# Fitting an antibody to ribonuclease P protein

A lone tryptophan stands out in a site rich in arginine and lysine on the target, the ribonuclease P protein component from Verrucomicrobiota. The binder is an antibody Fv. All structures and binding outcomes here are computed, not measured.

Target: MSQNFKRSVRLLKKVEFQEVKKSSNKTRSLYFWGQARVLPSTCLPKLGIITTRRLGPAHERNRARRLVRELFRKNILKIQNGTSLIILPRKNILDSTYKTLEAEFIAFLGKLQTLK

Starting binder: VH: DVQLQESGPSLVKPSQTLSLTCSVTGDSISRYEWSWIRKFPGNRLEYMGYVDELDLTFYNPSLKSRISITRDTSKNQYYLDLNSVTTEDTATYYCANGLLSYWGQGTLVTVSA VL: DIVLTQSPATLSVTPGNSVSLSCRASQSIYFGLHWYQQKSHESPRLLIKYVDILESGIPSRFRGRGRGTRFRLSINSVETEDFGMYFCQQTFGNLLTFGGGTKLEIK

Structure prediction before any mutation:
């Protein structure tokens, strides 16, 4: 389960990203920009993360990716099956506690209509 | 620690443009979102809008045709312009960070003939 | 727009007693609610973010609870420094909105 979970929950292919990017279901908060597509499926949710150099140097971009992965991993069971989610972290993610980020992440999933 | 300070005129005539500056010290404004809020007589708070790290803006729909928020990262300042003011725009104006966790001291702007 | 309705408008309390302030949202905002204190001639001060997370330097006598559309701010054993205005603010919608406030005053 957990090893298949890691592979089965990543957007791995360019085609997968493009299908989510076609969705009009997008929103933003002070911590991330996000876009989602929900299909009728029993598959676990999938996550893609996009960072750009405008976020900051490589070590900050890597830390932002780790925070988003942890938020997703810890809360994946709250997300509707068949969801494909793209997250673009913003600078505030690096300046906040995990408890604050988790509260916002759950609200953000609600805005995207992706909570179970 | 981040500090914000509003500056600008305290009196503006009807139909003119209200222009305020927020000066930020203690960190660069370039990678963050920055907001303007106003408080009317009677303690009503109104969120006016923001400018973000990509120079994208959001404006309260009630102000959209009259409001402009801009920034100058070389001066570490951001600005509010509110066009065609009336006496109903009399308020204390605050600058604040996007999280609304750091606020300036506020500046009272009176709109009067 | 997401409307926040605060009650009561004014709350009189003797120092040492405990109080609770209400904020109701016109639609679910999940955990997207913050509480501010504003004393006369001061800027608003963030007390609690995301319902129940105390901001650094805020005394533990302040507590938040709620979810969805109904939220409360509690102050256990009110101190004289606690008198002033209290506002809730939602961060769920694209347009941030504030409640009308509750004035906490000495009885």

Binder residues are marked HC (heavy chain) or LC (light chain), and unmarked residues belong to the target. Numbering is sequential along each chain. Each mutant is built from and compared with the working design, the best so far, which stays unchanged unless swaps are said to carry forward.

## The third CDR loops and their neighbours

HC Gly98, in CDR-H3, grazes target Leu30. LC Phe92, in CDR-L3, rests against Lys111 and forms a backbone hydrogen bond with it. Do HC G98Y and LC F92D make a better or a worse binder?

Result: A far worse one, by prediction, with no reliable pose. Tyrosine may not fit where glycine sat, and aspartate gives up a ring, but either swap could be responsible.

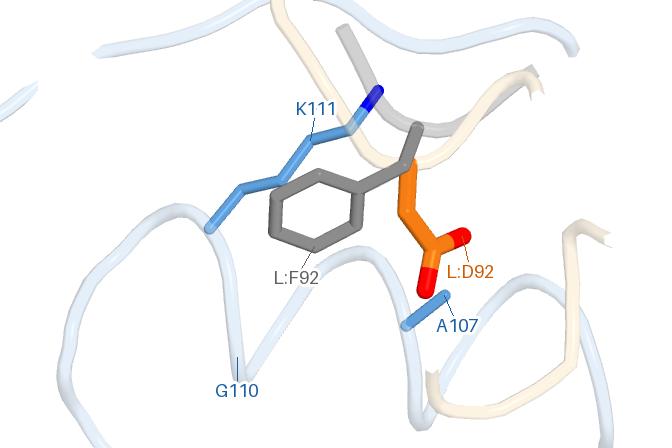
LC F92D beside target Ala107, Gly110 and Lys111, with the old side chain gray, the new one orange and target residues blue. The close-ups each come from a single predicted structure, whose polar contacts are dashed; only those that persist from model to model count as bonds in the text.

HC Leu99, in CDR-H3, nestles against Leu30, Tyr31 and Asn92. Would HC L99I, with LC F92V at the Lys111 contact, help or hurt?

Result: Hurt, badly, in the model, which cannot place the binder with confidence. Both swaps stay hydrophobic but branch nearer the backbone, suggesting that shape matters at one position or both.

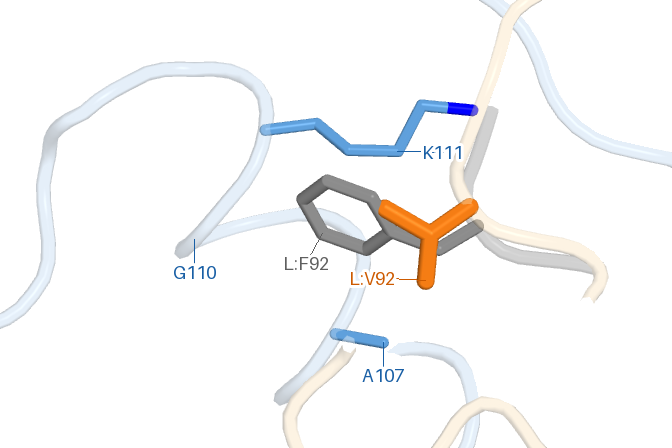
LC F92V laid onto the working design's pose, near target Ala107, Gly110 and Lys111.

HC Tyr32, in CDR-H1, lies against Lys91, Asn92 and Asp95, hydrogen bonding to the two charged residues. LC Ile53, in CDR-L2, touches Lys99 and Thr100. Does the mutant with HC Y32H and LC I53D bind more tightly?

Result: No, it is predicted to bind far less tightly, and its pose is uncertain. Lost packing may outweigh any attraction between the new aspartate and Lys99.

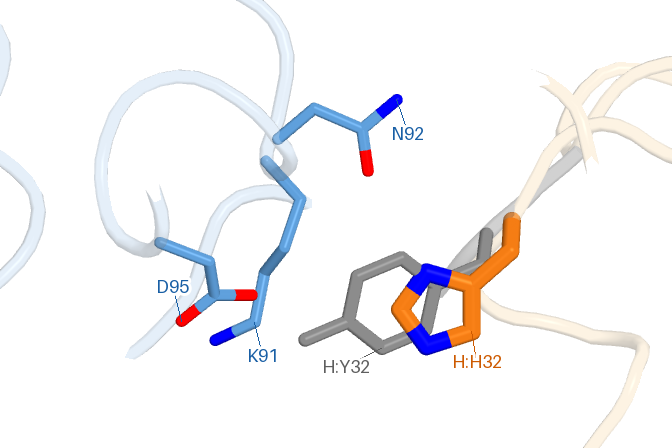
HC Y32H with target Lys91, Asn92 and Asp95.

HC L99N puts an amide at the contact with Leu30, Tyr31 and Asn92, while LC V51A trims a CDR-L2 residue that has no lasting target contact. Does the pair strengthen binding?

Result: No, modelled binding gets much weaker, and no clear pose emerges. Asparagine is plausibly too polar to replace leucine against Leu30 and Tyr31.

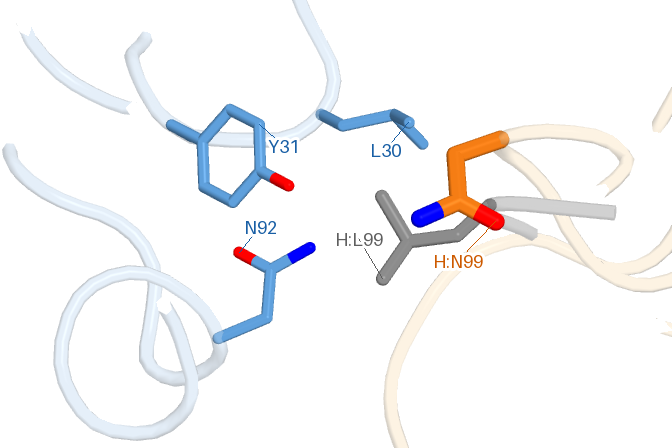
HC L99N with target Leu30, Tyr31 and Asn92.

HC Y32D replaces the ring beside Lys91, Asn92 and Asp95, and HC G98I adds a side chain near Leu30. Is it fair to say this mutant outperforms the working design?

Result: No, it falls far short in the prediction and lacks a dependable pose. Asp95 could repel the new aspartate, and isoleucine could crowd the loop.

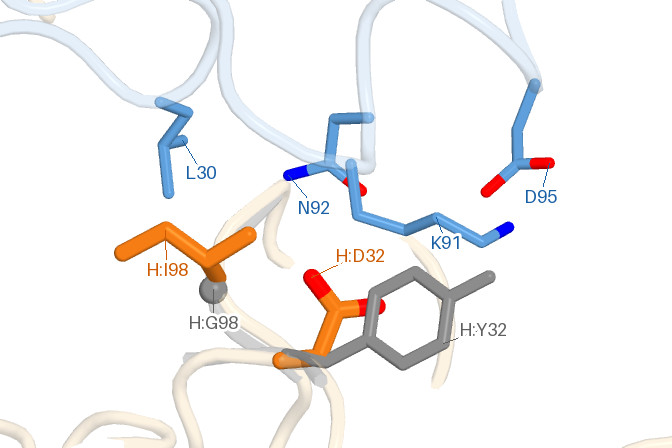
HC Y32D and HC G98I laid onto the working design's pose, near target Leu30, Lys91, Asn92 and Asp95.

HC Tyr50, in CDR-H2, leans on Arg28 and hydrogen bonds to it. Does HC Y50L, with LC F92N at the Lys111 contact, give a better or a worse binder?

Result: A much worse predicted binder, with its placement unresolved. Each swap removes a ring from a long basic side chain, a pairing that is often favorable.

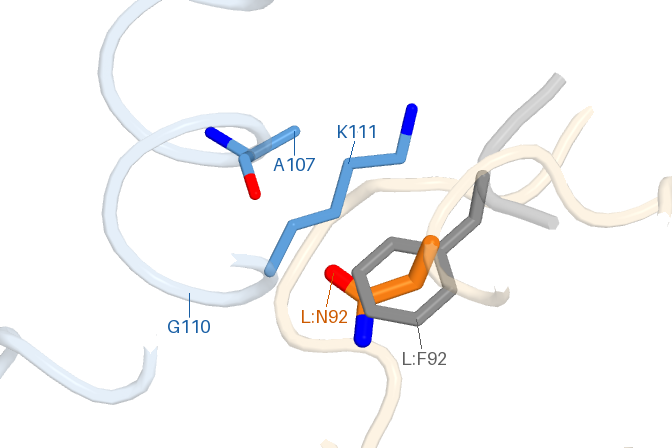
LC F92N with target Ala107, Gly110 and Lys111.

## The heavy chain and the basic patch

HC Arg31, in CDR-H1, forms a salt bridge with Glu60 and a hydrogen bond to the Leu55 backbone, but presses against the similarly charged Lys91. LC Phe31, in CDR-L1, makes no regular contact. Would HC R31H and LC F31Y help or hurt?

Result: Neither, really; computed binding is about the same, and the swaps are not kept. HC His31 touches Lys91 and hydrogen bonds to the Arg54 backbone, LC Tyr31 reaches Ile106, and HC Glu53 and HC Leu54 meet Trp33. These gains may just offset losing the Glu60 bridge and the hydrogen bond from HC Tyr32 to Lys91.

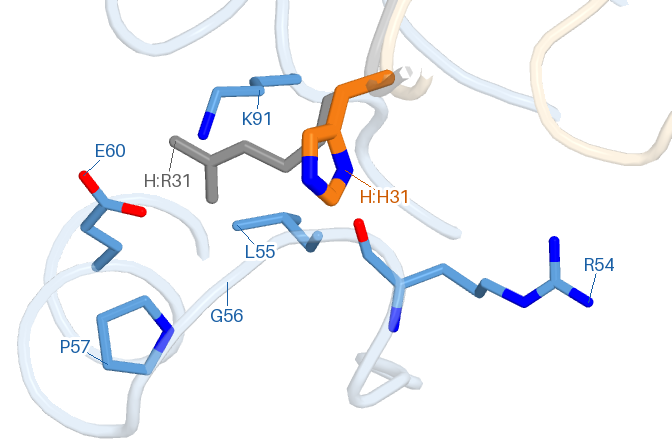
HC R31H with target Arg54, Leu55, Glu60 and Lys91.

Neither HC Thr57, in CDR-H2, nor LC Val51 keeps contact with the target. Does the mutant with HC T57I and LC V51A bind more tightly?

Result: Yes, more tightly by prediction, and both swaps carry forward. Neither new residue makes a lasting contact, so contacts do not explain the gain. Since LC V51A is tolerated here, HC L99N was probably the harmful member of the earlier pair.

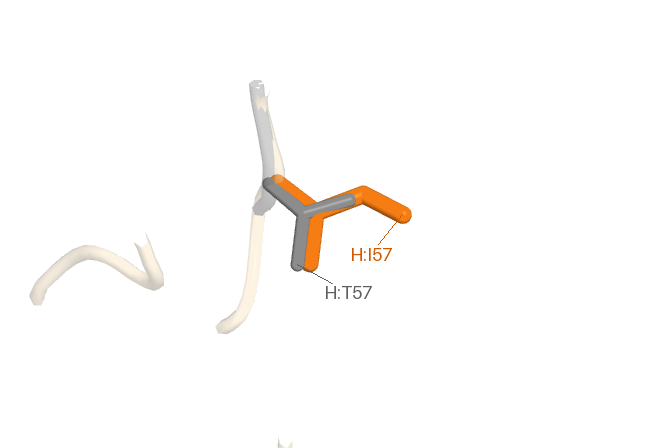
HC T57I, with no target residue close enough to draw.

In this working design, HC Asp52 in CDR-H2 only brushes Trp33 and Arg90, and LC Thr91 in CDR-L3 skims Leu30. Do HC D52V and LC T91Y strengthen binding?

Result: No, predicted binding weakens sharply, leaving no trustworthy pose. A light contact need not mean spare room: tyrosine may be too bulky, or the acid may be missed near the target's arginines.

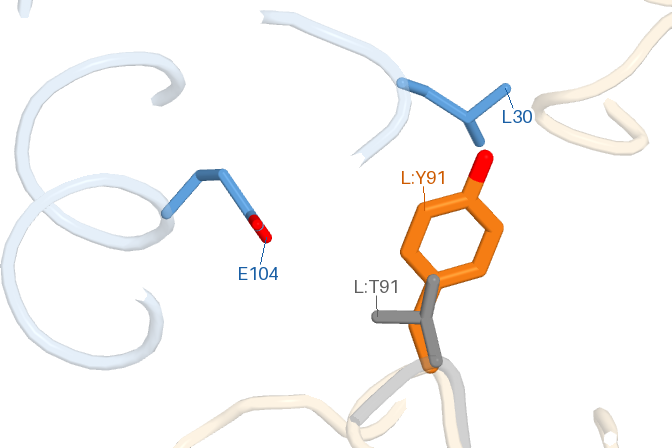
LC T91Y laid onto the working design's pose, near target Leu30 and Glu104.

HC Y50W enlarges the ring against Arg28, and HC E53S replaces the CDR-H2 glutamate that bridges to Arg90. Does this mutant outperform the working design?

Result: No, it does far worse in the model, and its pose is unclear. Serine cannot form a salt bridge, and tryptophan lacks tyrosine's hydroxyl, so the hold on both arginines may suffer.

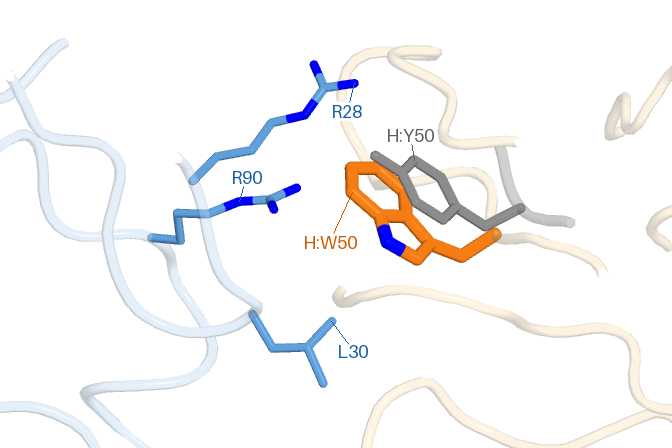
HC Y50W with target Arg28, Leu30 and Arg90.

HC E53Q neutralizes that same partner of Arg90, while LC F92W enlarges the ring on Lys111. Is this a better or a worse binder?

Result: A far worse one, as computed, with no settled pose. Glutamine keeps glutamate's size, which points toward the lost charge, although the tryptophan could equally be too large.

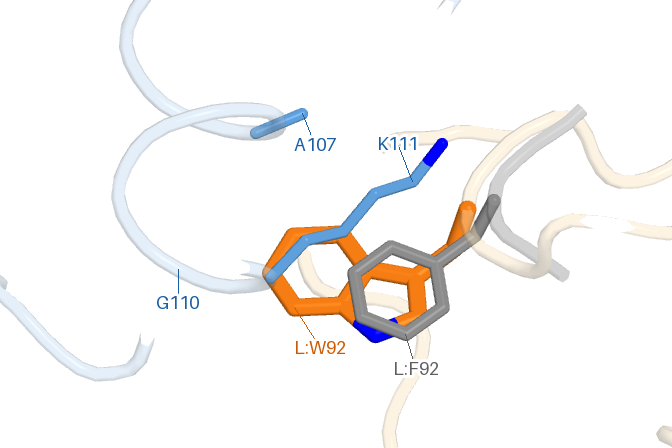
LC F92W with target Ala107, Gly110 and Lys111.

HC Glu33, in CDR-H1, bridges to both Arg28 and Arg90 and touches Leu30. Its neighbour HC Tyr32 hydrogen bonds to Lys91 and Asp95. Would HC Y32R and HC E33I help or hurt?

Result: Hurt, greatly, according to the model, which finds no convincing pose. Removing an acid and adding a base probably suits this positive surface poorly.

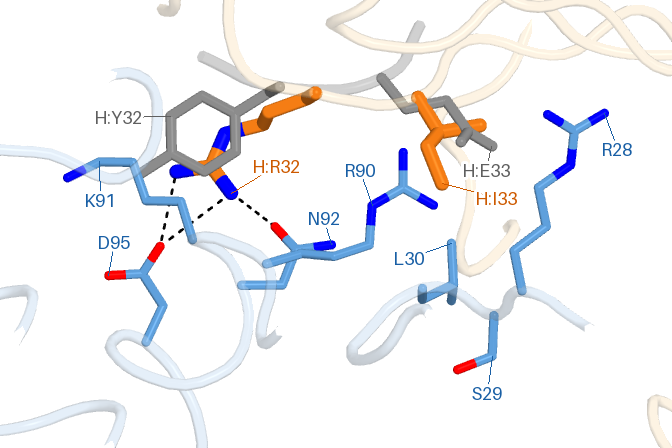
HC Y32R and HC E33I with target Arg28, Leu30, Arg90, Lys91 and Asp95.

HC D52F replaces the acid that brushes Trp33 and Arg90, and HC L99Y replaces the leucine against Leu30, Tyr31 and Asn92. Does this mutant bind more tightly?

Result: No, expected binding is much looser, and new contacts cannot be assigned. Either ring may crowd the interface, and the missing charge could add to the cost.

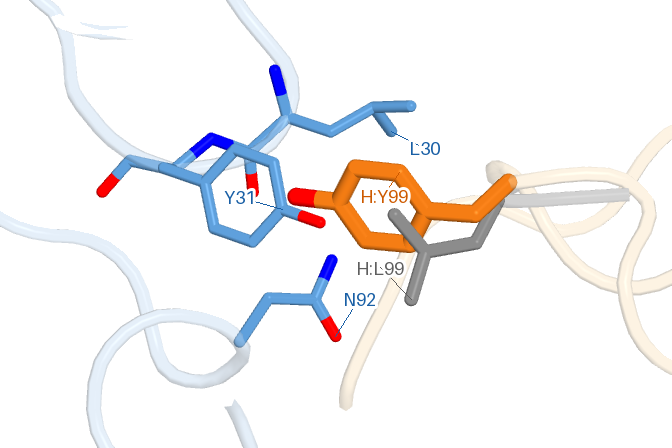
HC L99Y laid onto the working design's pose, near target Leu30, Tyr31 and Asn92.

## Around Lys91, Leu30 and Trp33

HC Arg31 still holds Glu60 and the Leu55 backbone while lying against Lys91. LC Leu96, in CDR-L3, has no persistent target contact. Do HC R31D and LC L96F strengthen binding?

Result: Yes, predicted binding strengthens, and both swaps carry forward. HC Asp31 forms a salt bridge with Lys91, while LC Phe96 and LC Thr91 close against Leu30. HC Tyr32 loses both hydrogen bonds, and HC Glu33 its Leu30 contact. Turning repulsion into attraction and filling space beside Leu30 could each contribute.

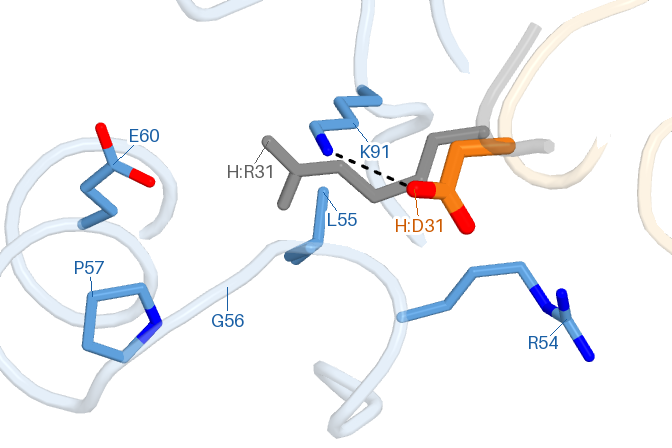
HC R31D with target Arg54, Leu55, Glu60 and Lys91.

HC Tyr32 now simply rests on Lys91 and Asn92. LC Tyr50, in CDR-L2, touches Tyr31, Thr100, Ala103 and Glu104, hydrogen bonding to the last. Does the mutant with HC Y32K and LC Y50M outperform the working design?

Result: No, its predicted binding is far poorer. HC Lys32 bridges to Asp95 but leaves Asn92, and LC Met50 keeps only the packing against Ala103 and Glu104. Elsewhere, HC Asp52 bridges to Arg28, HC Leu56 takes over Trp33 from HC Glu53 and HC Leu54, and LC Thr91 leaves Leu30. The new salt bridges apparently cannot repay the loss of the rings.

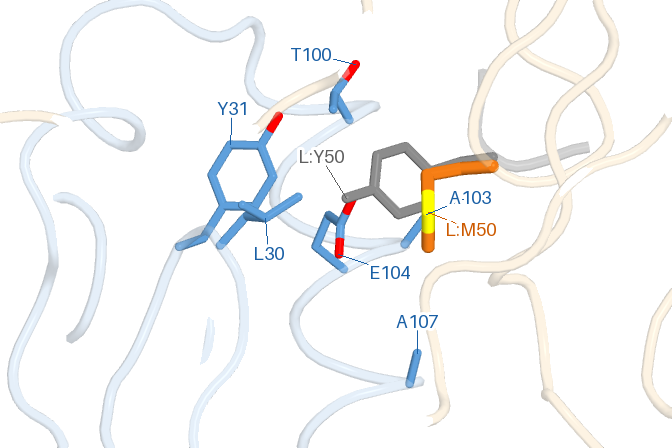
LC Y50M with target Tyr31, Thr100, Ala103 and Glu104.

HC Y32F removes only a hydroxyl beside Lys91 and Asn92, while HC L99R brings a charge to the contact with Leu30, Tyr31 and Asn92. Is the binder better or worse?

Result: Much worse in the prediction, without a credible pose. Arginine against a largely nonpolar patch is the likelier cause, though neither swap is tested alone.

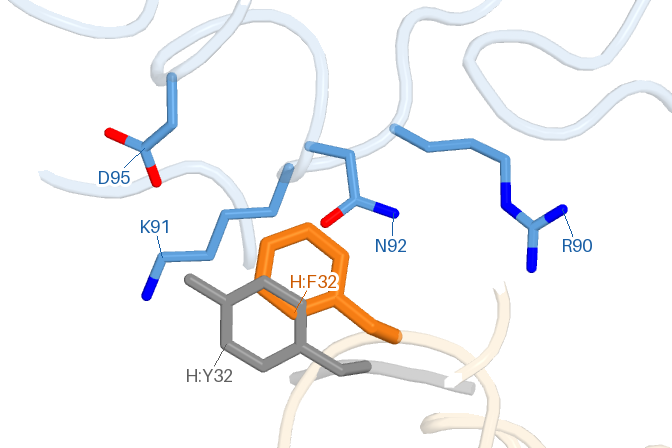
HC Y32F laid onto the working design's pose, near target Arg90, Lys91, Asn92 and Asp95.

HC Leu54, in CDR-H2, sits against Trp33, and LC Phe31 now grazes Ala103 and Ile106. Would HC L54Y and LC F31R help or hurt?

Result: Help, the model predicts, and both swaps carry forward. HC Tyr54 lies against Arg54, and LC Arg31 against Ala103. Another pairing of ring and arginine may contribute, as may the new light chain packing.

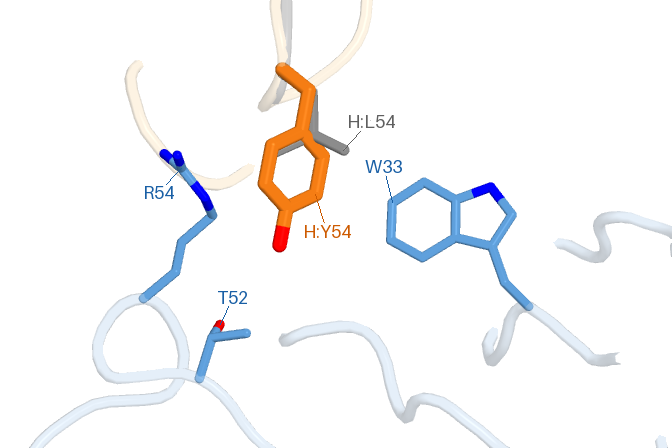
HC L54Y with target Trp33, Thr52 and Arg54.

## The whole interface

That last mutant is the best overall, predicted to bind far better than the starting design and with a confidently modelled interface. It carries HC R31D, L54Y and T57I, plus LC F31R, V51A and L96F.

Final binder: VH: DVQLQESGPSLVKPSQTLSLTCSVTGDSISDYEWSWIRKFPGNRLEYMGYVDEYDLIFYNPSLKSRISITRDTSKNQYYLDLNSVTTEDTATYYCANGLLSYWGQGTLVTVSA VL: DIVLTQSPATLSVTPGNSVSLSCRASQSIYRGLHWYQQKSHESPRLLIKYADILESGIPSRFRGRGRGTRFRLSINSVETEDFGMYFCQQTFGNLFTFGGGTKLEIK

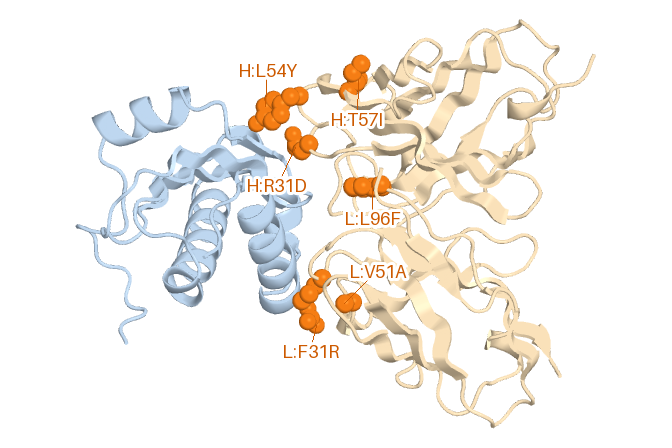
The final complex, with the target pale blue, the binder pale orange and side chains that differ from the start as orange spheres.

The predictions favor acids facing the basic patch: HC Asp31 for Arg54 and Lys91, HC Glu33 for Arg28 and Arg90, and HC Glu53 for Arg90. They also favor rings against long basic side chains, with HC Tyr32 on Lys91, HC Tyr50 on Arg28, HC Tyr54 on Arg54 and LC Phe92 on Lys111.

Around Leu30, the preferred design offers nonpolar packing from HC Leu99 and LC Phe96. Along the helix from Lys99 to Lys111, LC Tyr30, LC Tyr50 and LC Ile53 supply broad packing, and LC Asp52 bridges to Lys99.

Because every swap comes paired, lessons about single positions remain inferences. Still, the predictions argue against removing the heavy chain's interface acids, adding bulk at HC Gly98 or LC Thr91, and replacing HC Tyr32, HC Leu99, LC Phe92 or either chain's Tyr50, even with a chemically similar residue.